# Mutating a nanobody against a GIY-YIG domain protein

The target was a GIY-YIG domain-containing protein, and the sequence used may be just one domain of it. The binding site spanned a β-strand, nearby loops and a helical surface bearing charged and hydrophobic side chains.

Target sequence: METYSVYIITNKPKGVLYIGVTKDLKRRIRQHKNKVHPTTFSARYNLNILVYFENHEEKESALLREKRIKKWNRDWKVELIEKTNPNWEDLISEIK

Starting nanobody: EVQLVESGGGLVQAGGSLRLSCVASGIILARYPIAWYRQPPGNERDWVATIPGSFPDYADSVKGRFTVSRDNAKNTLYLQMNSLEPEDTATYYCWDLRNAIWGQGTLVTVSS

Folding the sequences together gives this model.
Amino acid sequence: METYSVYIITNKPKGVLYIGVTKDLKRRIRQHKNKVHPTTFSARYNLNILVYFENHEEKESALLREKRIKKWNRDWKVELIEKTNPNWEDLISEIK
Amino acid sequence: EVQLVESGGGLVQAGGSLRLSCVASGIILARYPIAWYRQPPGNERDWVATIPGSFPDYADSVKGRFTVSRDNAKNTLYLQMNSLEPEDTATYYCWDLRNAIWGQGTLVTVSS
């Protein structure tokens, strides 16, 4: 089954947040960790810890969800992370 | 080994209410992002609401009428549906956003 992931990465617990969408979450997170694109916002702030992700069957659903989350205030983004990952652990090992 | 089982669907008059249940096994529901979707007859699945926590996100078409909640002791997610309209007629599904697993669905029919 092919899915699209909406994900959140950070540099540290309660740190700088970046929200993205991808159809290959493992590869995208490895790219962030290896700074494949070194001038990007995520590379400049060392955003490479996967602290939240969700899967969608449809690209349009994932894109809409990403857009909605990006508009949330920071407190809502932090609560989203902490409700499922209270210790801000790196979830890379949980990607299937 | 993760399973989601929906129930509580049925026939209801327009303006009425129903409460759907989604019982989870193989996960601790409180630690996973779960969504409600619905599939109207002959159409694609539409997003309804996503939880975790204290700030569920809702589709505009159901906001103010539908409320998600959960009972952690029963590992169950609820969808309270009020002021039902014929356009709410659909099969309602839970979706485990982390494990990418659907429930089997429960049918809601709203008559005018």
């Amino acid at each position: 089954m092919e899915t699209y992931s909406v994900y959140i990465i950070t540099n540290k617990p309660k740190g700088v947040l970046y929200i993205g969408v991808t159809k290959d979450l493992k590869r995208r997170i490895r790219q962030h960790k290896n700074k494949v694109h070194p001038t990007t916002f995520s590379a400049r702030y060392n955003l490479n810890i996967l602290v939240y992700f969700e899967n969608h069957e449809e690209k349009e659903s994932a894109l809409l969800r990403e857009k909605r989350i990006k508009k949330w205030n920071r407190d809502w983004k932090v609560e989203l992370i902490e409700k499922t990952n209270p210790n801000w652990e790196d979830l890379i090992s949980e990607i299937k | 080994e993760v399973q989601l089982v929906e129930s509580g669907g049925g026939l209801v008059q327009a303006g009425g209410s129903l409460r759907l249940s989604c019982v989870a096994s193989g996960i601790i529901l409180a630690r996973y992002p779960i969504a409600w979707y619905r599939q109207p007859p002959g159409n694609e699945r539409d997003w309804v609401a996503t939880i975790p926590g204290s700030f569920p996100d809702y589709a505009d078409s159901v906001k103010g009428r539908f409320t998600v909640s959960r009972d952690n002791a029963k590992n169950t997610l609820y969808l309270q549906m009020n002021s039902l309209e014929p356009e709410d007629t659909a099969t309602y599904y839970c979706w485990d956003l982390r494990n990418a697993i659907w429930g089997q669905g429960t049918l809601v029919t709203v008559s005018s």

Every structure and binding outcome here came from calculation, and none from experiment. Residues are numbered sequentially along each chain, not by an antibody scheme.

At the start, the nanobody's CDR3 loop lay along the target's strand around F53 to H56, while CDR2 faced the target's surface from R65 to T84. Framework residues also contributed: Y37 hydrogen-bonded to the target's S61, W47 rested on its R68, and R45 and W102 met its E57. Each round mutated the best design so far, called the template. All mutations were in the nanobody.

## Round 1

The mutations were F to K at position 55 and R to Y at position 98. F55 had rested on the target's W72, W76 and E79. R98 had engaged the target's F53 and N55 and formed a salt bridge with its E94.

Predicted affinity was much lower, and the variant could not be placed reliably. Putting a charge against tryptophans or losing the salt bridge could each have been costly.

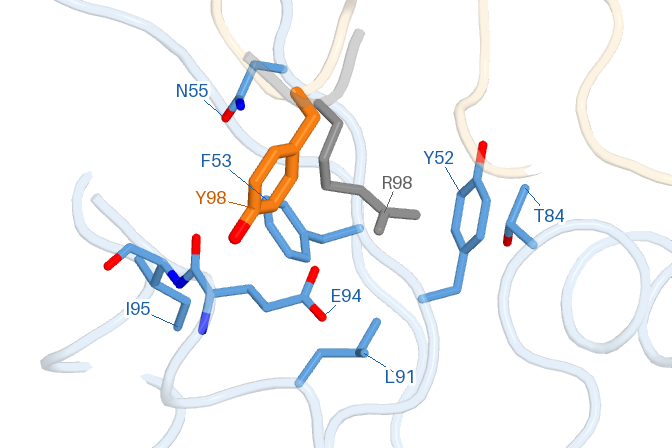
R to Y at position 98, overlaid on the template's pose near the target's F53, N55 and E94, with the old side chain gray, the new one orange and target residues blue. Each close-up shows one of several predicted models, with close polar atoms joined by dashes; a bond that most other predictions lack is treated as absent in the text.

## Round 2

P to V at position 52 replaced a proline that lay against the target's L80, K83 and T84.

The calculation disfavored it, and the binding geometry became uncertain. Proline restricts the backbone, so it may have helped shape CDR2 in this particular template.

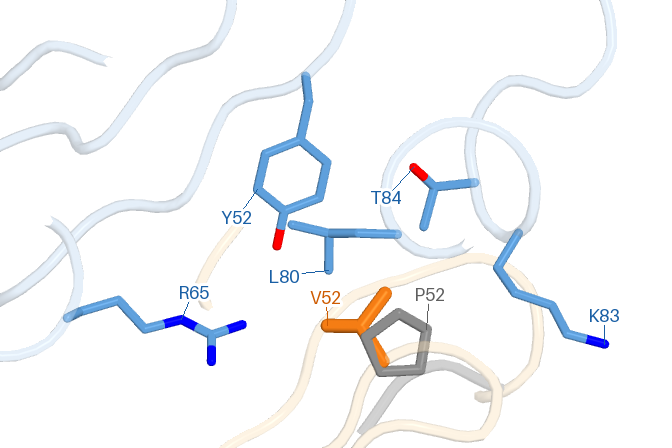
P to V at position 52, with the target's L80, K83 and T84.

## Round 3

This round combined Y to N at position 32, W to H at position 95 and N to W at position 99. Y32 had grazed the target's T84, and N99 had hydrogen-bonded to its K96. W95 had covered the target's M1, N55 and E57, bonding to the N55 backbone.

The variant came out behind in the prediction. N32 still grazed T84 and W99 leaned on K96, but H95 made no lasting contact, and the nanobody's L97 lost a hydrogen bond to N55. The smaller ring at 95 plausibly left CDR3 less supported, though it was not tested alone.

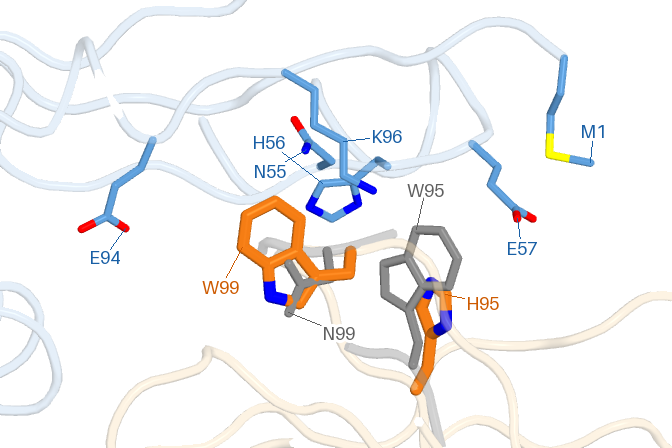
W to H at position 95 and N to W at position 99, with the target's M1, N55, E57 and K96.

## Round 4

G to A at position 53 accompanied R to S at position 98. G53 had only brushed the target's K83, whereas R98 had engaged its F53, N55 and E94.

The calculation strongly disfavored the pair and gave no dependable pose. Serine is too short to replace arginine's reach to E94, although losing glycine's flexibility may also have mattered.

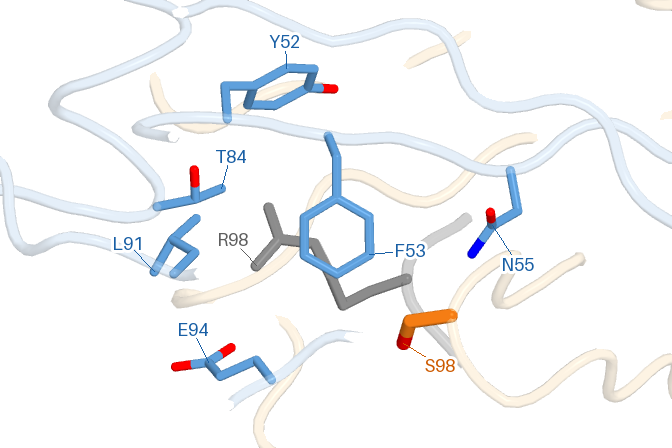
R to S at position 98, overlaid on the template's pose near the target's F53, N55 and E94.

## Round 5

The mutations were P to L at position 52 and L to F at position 97. P52 had contacted the target's L80, K83 and T84. L97 had lain on the target's E54 and H56, its backbone bonded to N55.

Predicted affinity was lower. F97 preserved leucine's contacts, but L52 no longer reached T84. The nanobody's D57 also lost its salt bridge to the target's R65, and W95 left the target's E57, suggesting that the bulkier residues had shifted the fit.

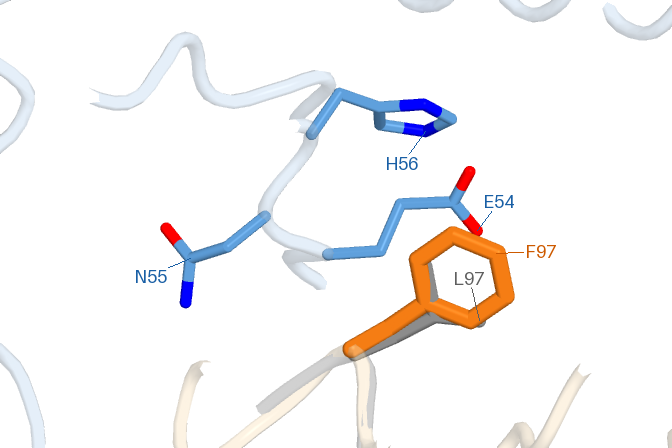
L to F at position 97, with the target's E54, N55 and H56.

## Round 6

A to L at position 30 and R to A at position 31 altered the interface's rim. Both old residues had skimmed the target's K83, and R31 also its T84.

This design fell far behind in the prediction and had no trustworthy pose. Such faint contacts did not explain so large an effect.

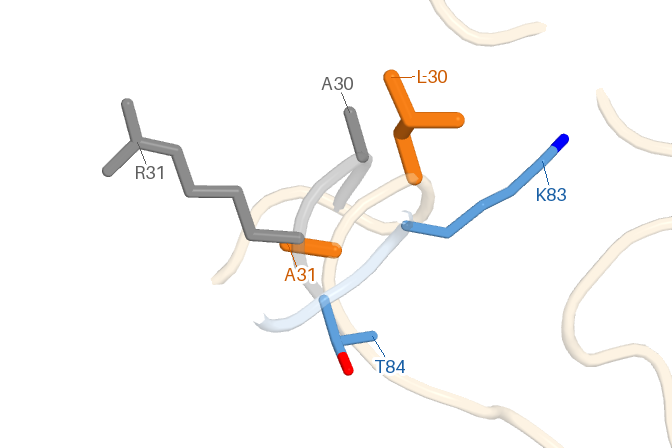
A to L at position 30 and R to A at position 31, with the target's K83 and T84.

## Round 7

P to T at position 56 changed a CDR2 residue with no persistent target contact.

Predicted affinity was higher, and the variant became the template. T56 made no persistent contact either, so the benefit was probably indirect, perhaps from letting the loop settle differently.

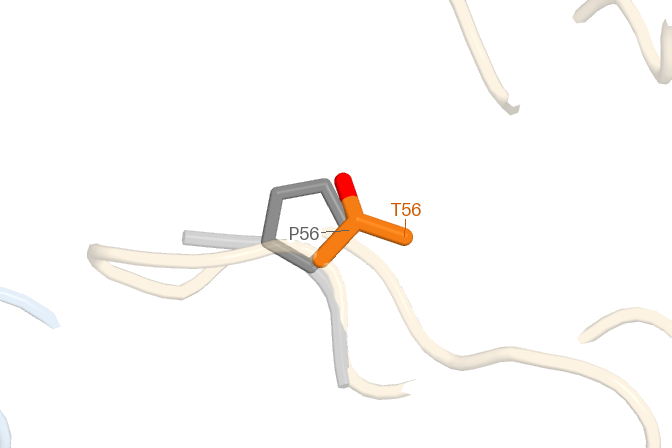
P to T at position 56, with no target residue near enough to be drawn.

## Round 8

F to Y at position 55 added a hydroxyl to a ring that, in the new template, rested on the target's W76.

The mutation was disfavored by the calculation. Yet Y55 contacted the target's W72, W76 and E79 and hydrogen-bonded to its L80 backbone. Burying a hydroxyl means stripping away its water, a cost the new bond may not have repaid.

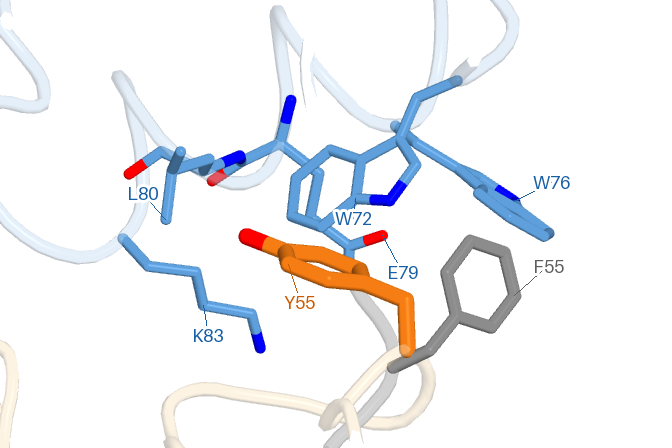
F to Y at position 55, with the target's W72, W76, E79 and L80.

## Round 9

This round paired S to R at position 54 with A to Y at position 100. S54 had hydrogen-bonded to the target's E79, and A100 had just reached its M1, T3 and N55.

Predicted affinity dropped sharply. R54 formed a salt bridge with E79, and Y100 pressed on M1, T3 and N55, hydrogen-bonding to the last. However, the nanobody's W95 lost its hold on N55, and Y37 its bond to the target's S61. The larger side chains seemed to gain contacts by displacing established ones.

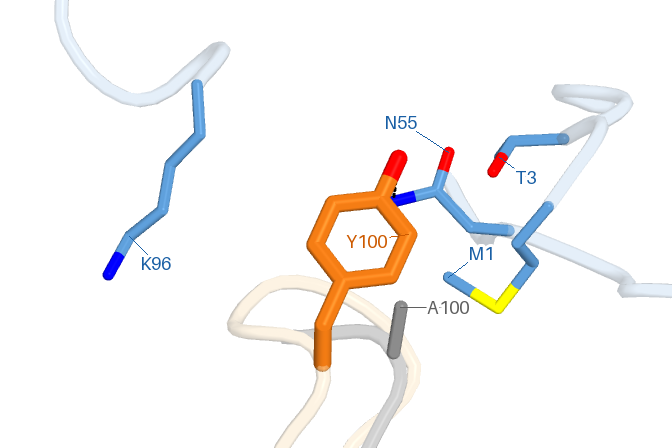
A to Y at position 100, with the target's M1, T3 and N55.

## Round 10

The mutations were G to H at position 53 and S to A at position 54. G53 had no stable contact in this template, while S54 bonded to the target's E79.

The pair came out far behind in the prediction. H53 hydrogen-bonded to the target's E79 and K83, and A54 lay against its W72 and W76. Elsewhere, the nanobody gained contacts with the target's L64 and T84, but its T50 left the target's R65. These gains apparently did not offset losing the serine hydroxyl or rearranging the loop.

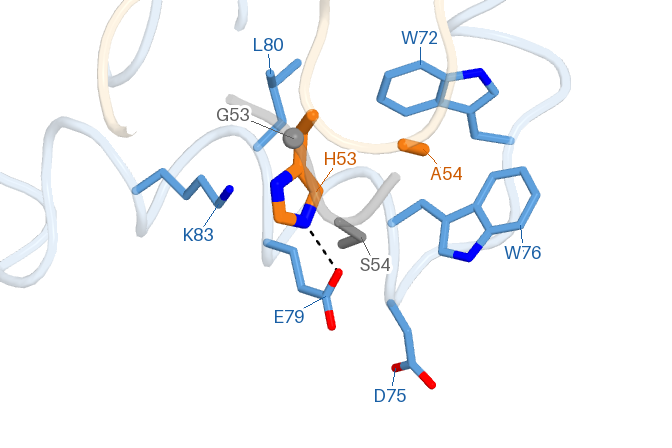
G to H at position 53 and S to A at position 54, with the target's W72, W76, E79 and K83.

## Round 11

S to A at position 54 was combined with L to F at position 97. S54 had bonded to the target's E79, and L97 had lain along its E54, N55 and H56.

The calculation strongly disfavored this variant. F97 kept the strand contacts and W95 gained one with the target's M1, but A54 had no steady partner. The nanobody's P33 left the target's Y52, and T50 and D57 lost contacts with its R65. Serine's bond to E79 may have been holding CDR2 in place, though neither mutation was isolated.

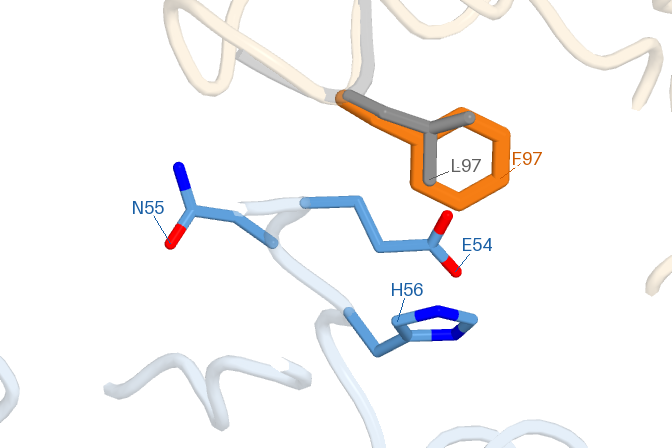
L to F at position 97, with the target's E54, N55 and H56.

## Round 12

Y to S at position 32 came with F to I at position 55. Y32 had grazed the target's T84, and F55 had rested on its W76.

The variant came out ahead in the prediction, and both mutations entered the template. S32 and I55 kept those contacts, while L97 slipped off the target's H56. The contacts did not explain the gain, but isoleucine's compact, nonpolar side chain seemed compatible with the tryptophan surface.

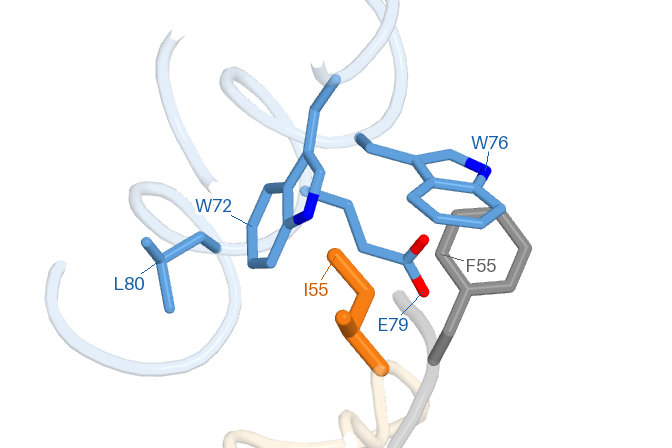
F to I at position 55, with the target's W72, W76 and E79.

## Round 13

The mutations were I to L at position 34 and P to V at position 52. I34 had no regular target contact, and P52 now leaned on the target's T84.

Predicted affinity was essentially unchanged, so the template stayed. L34 made no lasting contact, and V52 rested on the target's L80. The nanobody's S54 gained a backbone bond to E79, D57 settled against R68, and L97 regained H56. Valine seemed better tolerated than in round 2, perhaps because its neighbors had changed.

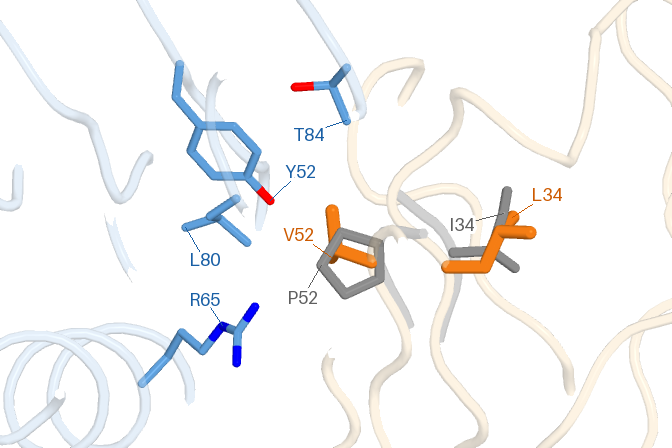
I to L at position 34 and P to V at position 52, with the target's Y52, L80 and T84.

## Round 14

This round combined P to V at position 52, D to E at position 57 and L to Y at position 97. P52 had touched the target's T84, D57 had formed salt bridges with its R65 and R68, and L97 had contacted its E54 and N55.

The prediction put the variant level with the template, which was retained. V52 met L80, and the nanobody's longer E57 kept the salt bridges while reaching the target's W72. Y97 added the target's H56, and A100 settled on N55. Hidden costs may have offset these added contacts.

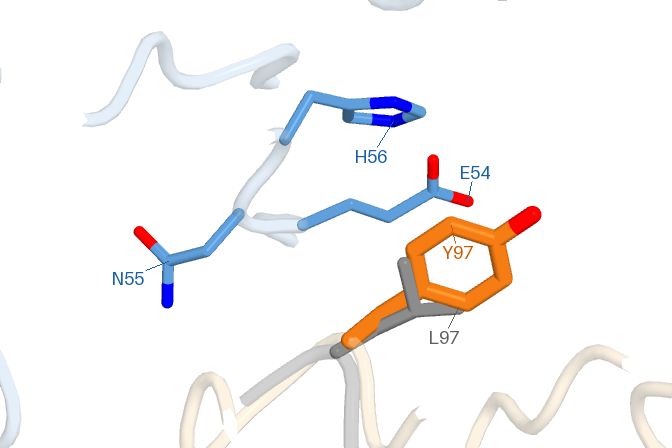
L to Y at position 97, with the target's E54, N55 and H56.

## Round 15

P to T at position 33 was paired with D to E at position 57. P33 had rested on the target's Y52, and D57 had paired with its R65 and R68.

Predicted affinity was lower. T33 hydrogen-bonded to Y52. The nanobody's E57 bonded to the target's W72 and kept the R65 salt bridge, but merely lay against R68. These exchanges offered no clear explanation.

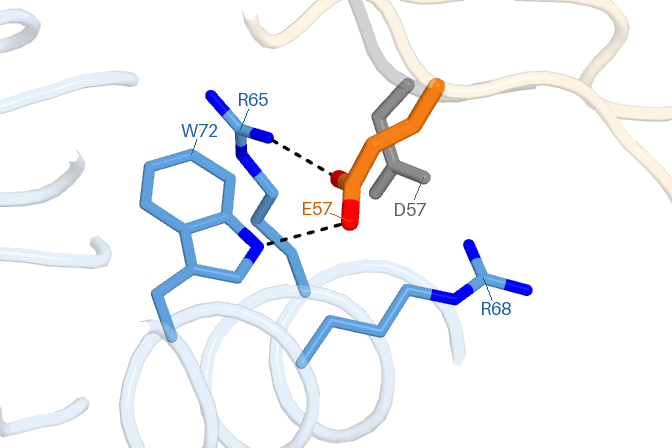
D to E at position 57, with the target's R65, R68 and W72.

## Round 16

The mutations were P to V at position 52, which had touched the target's T84, and D to E at position 57, which had paired with its R65 and R68.

The calculation favored this combination, making it the template. V52 rested on the target's L80, and the nanobody's E57 behaved as in round 15. S54 gained a backbone bond to the target's E79, L97 met its H56, and A100 its N55. The mutations may have worked together to seat CDR2. Round 14 differed only by having Y97, so tyrosine appeared to carry a cost in that setting.

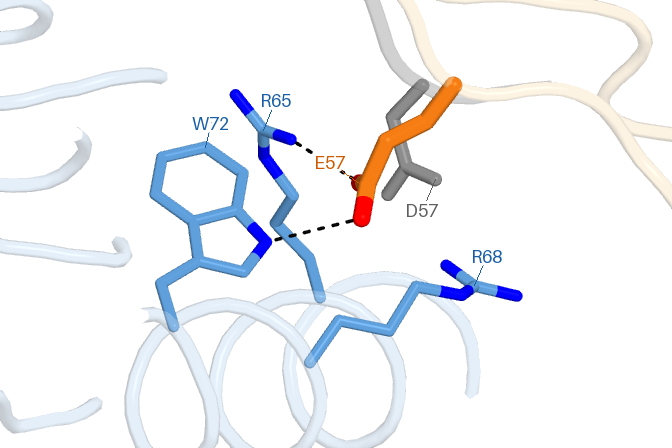
D to E at position 57, beside the target's R65, R68 and W72.

## Round 17

V to N at position 52 accompanied G to W at position 53. V52 had rested on the target's L80, and G53 had brushed its E79 and K83.

The design came out behind in the prediction. N52 turned to the target's R65 and W72, while W53 spread across its E79, L80, K83 and T84. The nanobody's I55 lost contact with E79. Tryptophan may have crowded the loop, or polar asparagine may have been a poor substitute beside L80.

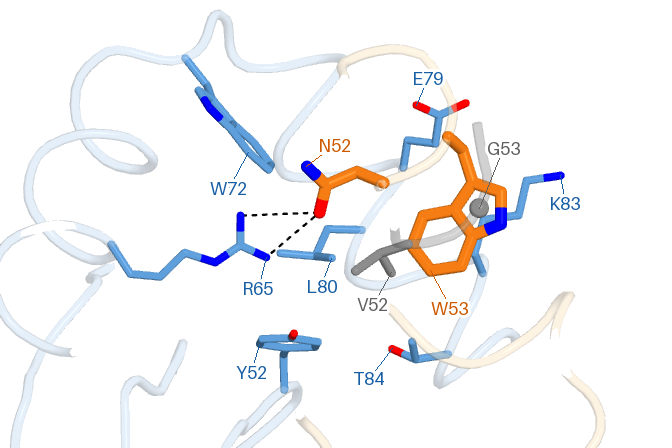
V to N at position 52 and G to W at position 53, with the target's R65, W72, E79, L80 and K83.

## Round 18

The mutations were S to H at position 54 and E to I at position 57. S54 had bonded to the target's E79, and the nanobody's E57 had engaged the target's R65, R68 and W72.

Predicted affinity was far lower, and no convincing pose emerged. Isoleucine cannot balance the arginines' charge, and histidine may not fit where serine did. Either could have been responsible.

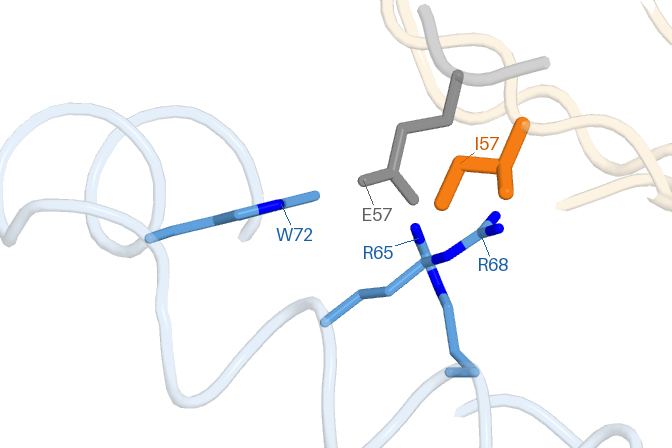
E to I at position 57, with the target's R65, R68 and W72.

## Round 19

This round combined L to V at position 29, P to T at position 33 and L to Y at position 97. L29 had no stable contact, P33 had rested on the target's Y52, and L97 had lain along its E54, N55 and H56.

The variant came out ahead in the prediction and became the template. V29 made no steady contact, T33 hydrogen-bonded to Y52, and Y97 preserved the strand contacts. The new bond may have helped, but T33 and Y97 had each appeared earlier without a gain, so the benefit probably depended on the combination.

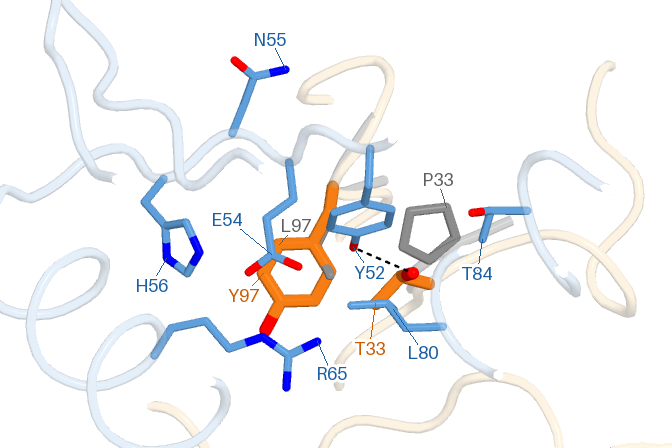
P to T at position 33 and L to Y at position 97, with the target's Y52, E54, N55 and H56.

## What this target wants from a binder

The round 19 design was the best overall, with much higher predicted affinity than the start and a confidently modelled interface. It carried V29, S32, T33, V52, I55, T56, E57 and Y97.

Final nanobody: EVQLVESGGGLVQAGGSLRLSCVASGIIVARSTIAWYRQPPGNERDWVATIVGSITEYADSVKGRFTVSRDNAKNTLYLQMNSLEPEDTATYYCWDYRNAIWGQGTLVTVSS

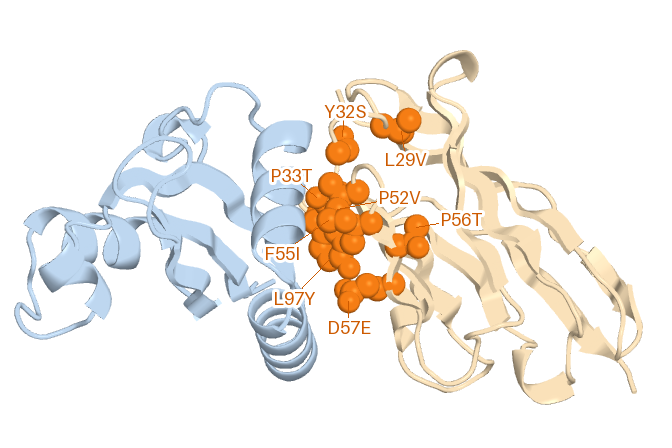
The final complex, with the target pale blue, the nanobody pale orange and side chains that differ from the start as orange spheres.

Along the target's strand, the predictions favored keeping a large aromatic residue at nanobody position 95, backbone bonding from position 97 to the target's N55, and arginine at 98 to reach its E94. Leucine and tyrosine both served at 97, and position 100 stayed small. The framework's Y37, W47 and W102 kept their hold on the target's S61, R68 and E57, respectively.

On the helical surface, the predictions favored a compact nonpolar residue at nanobody position 52 near the target's L80, glycine at 53, and serine at 54 to bond with its E79. They also favored a hydrophobic residue at 55 against the target's W72 and W76, an acidic one at 57 facing its R65 and R68, and threonine over proline at 56.

The calculations argued against polar groups at 55, bulk at 53, 54 or 100, and replacing S54, W95, R98 or the acid at 57. Most of that evidence came from combined mutations, so individual effects remained uncertain. Extra contacts alone were a poor guide, and the same mutation could fare differently as its neighbors changed.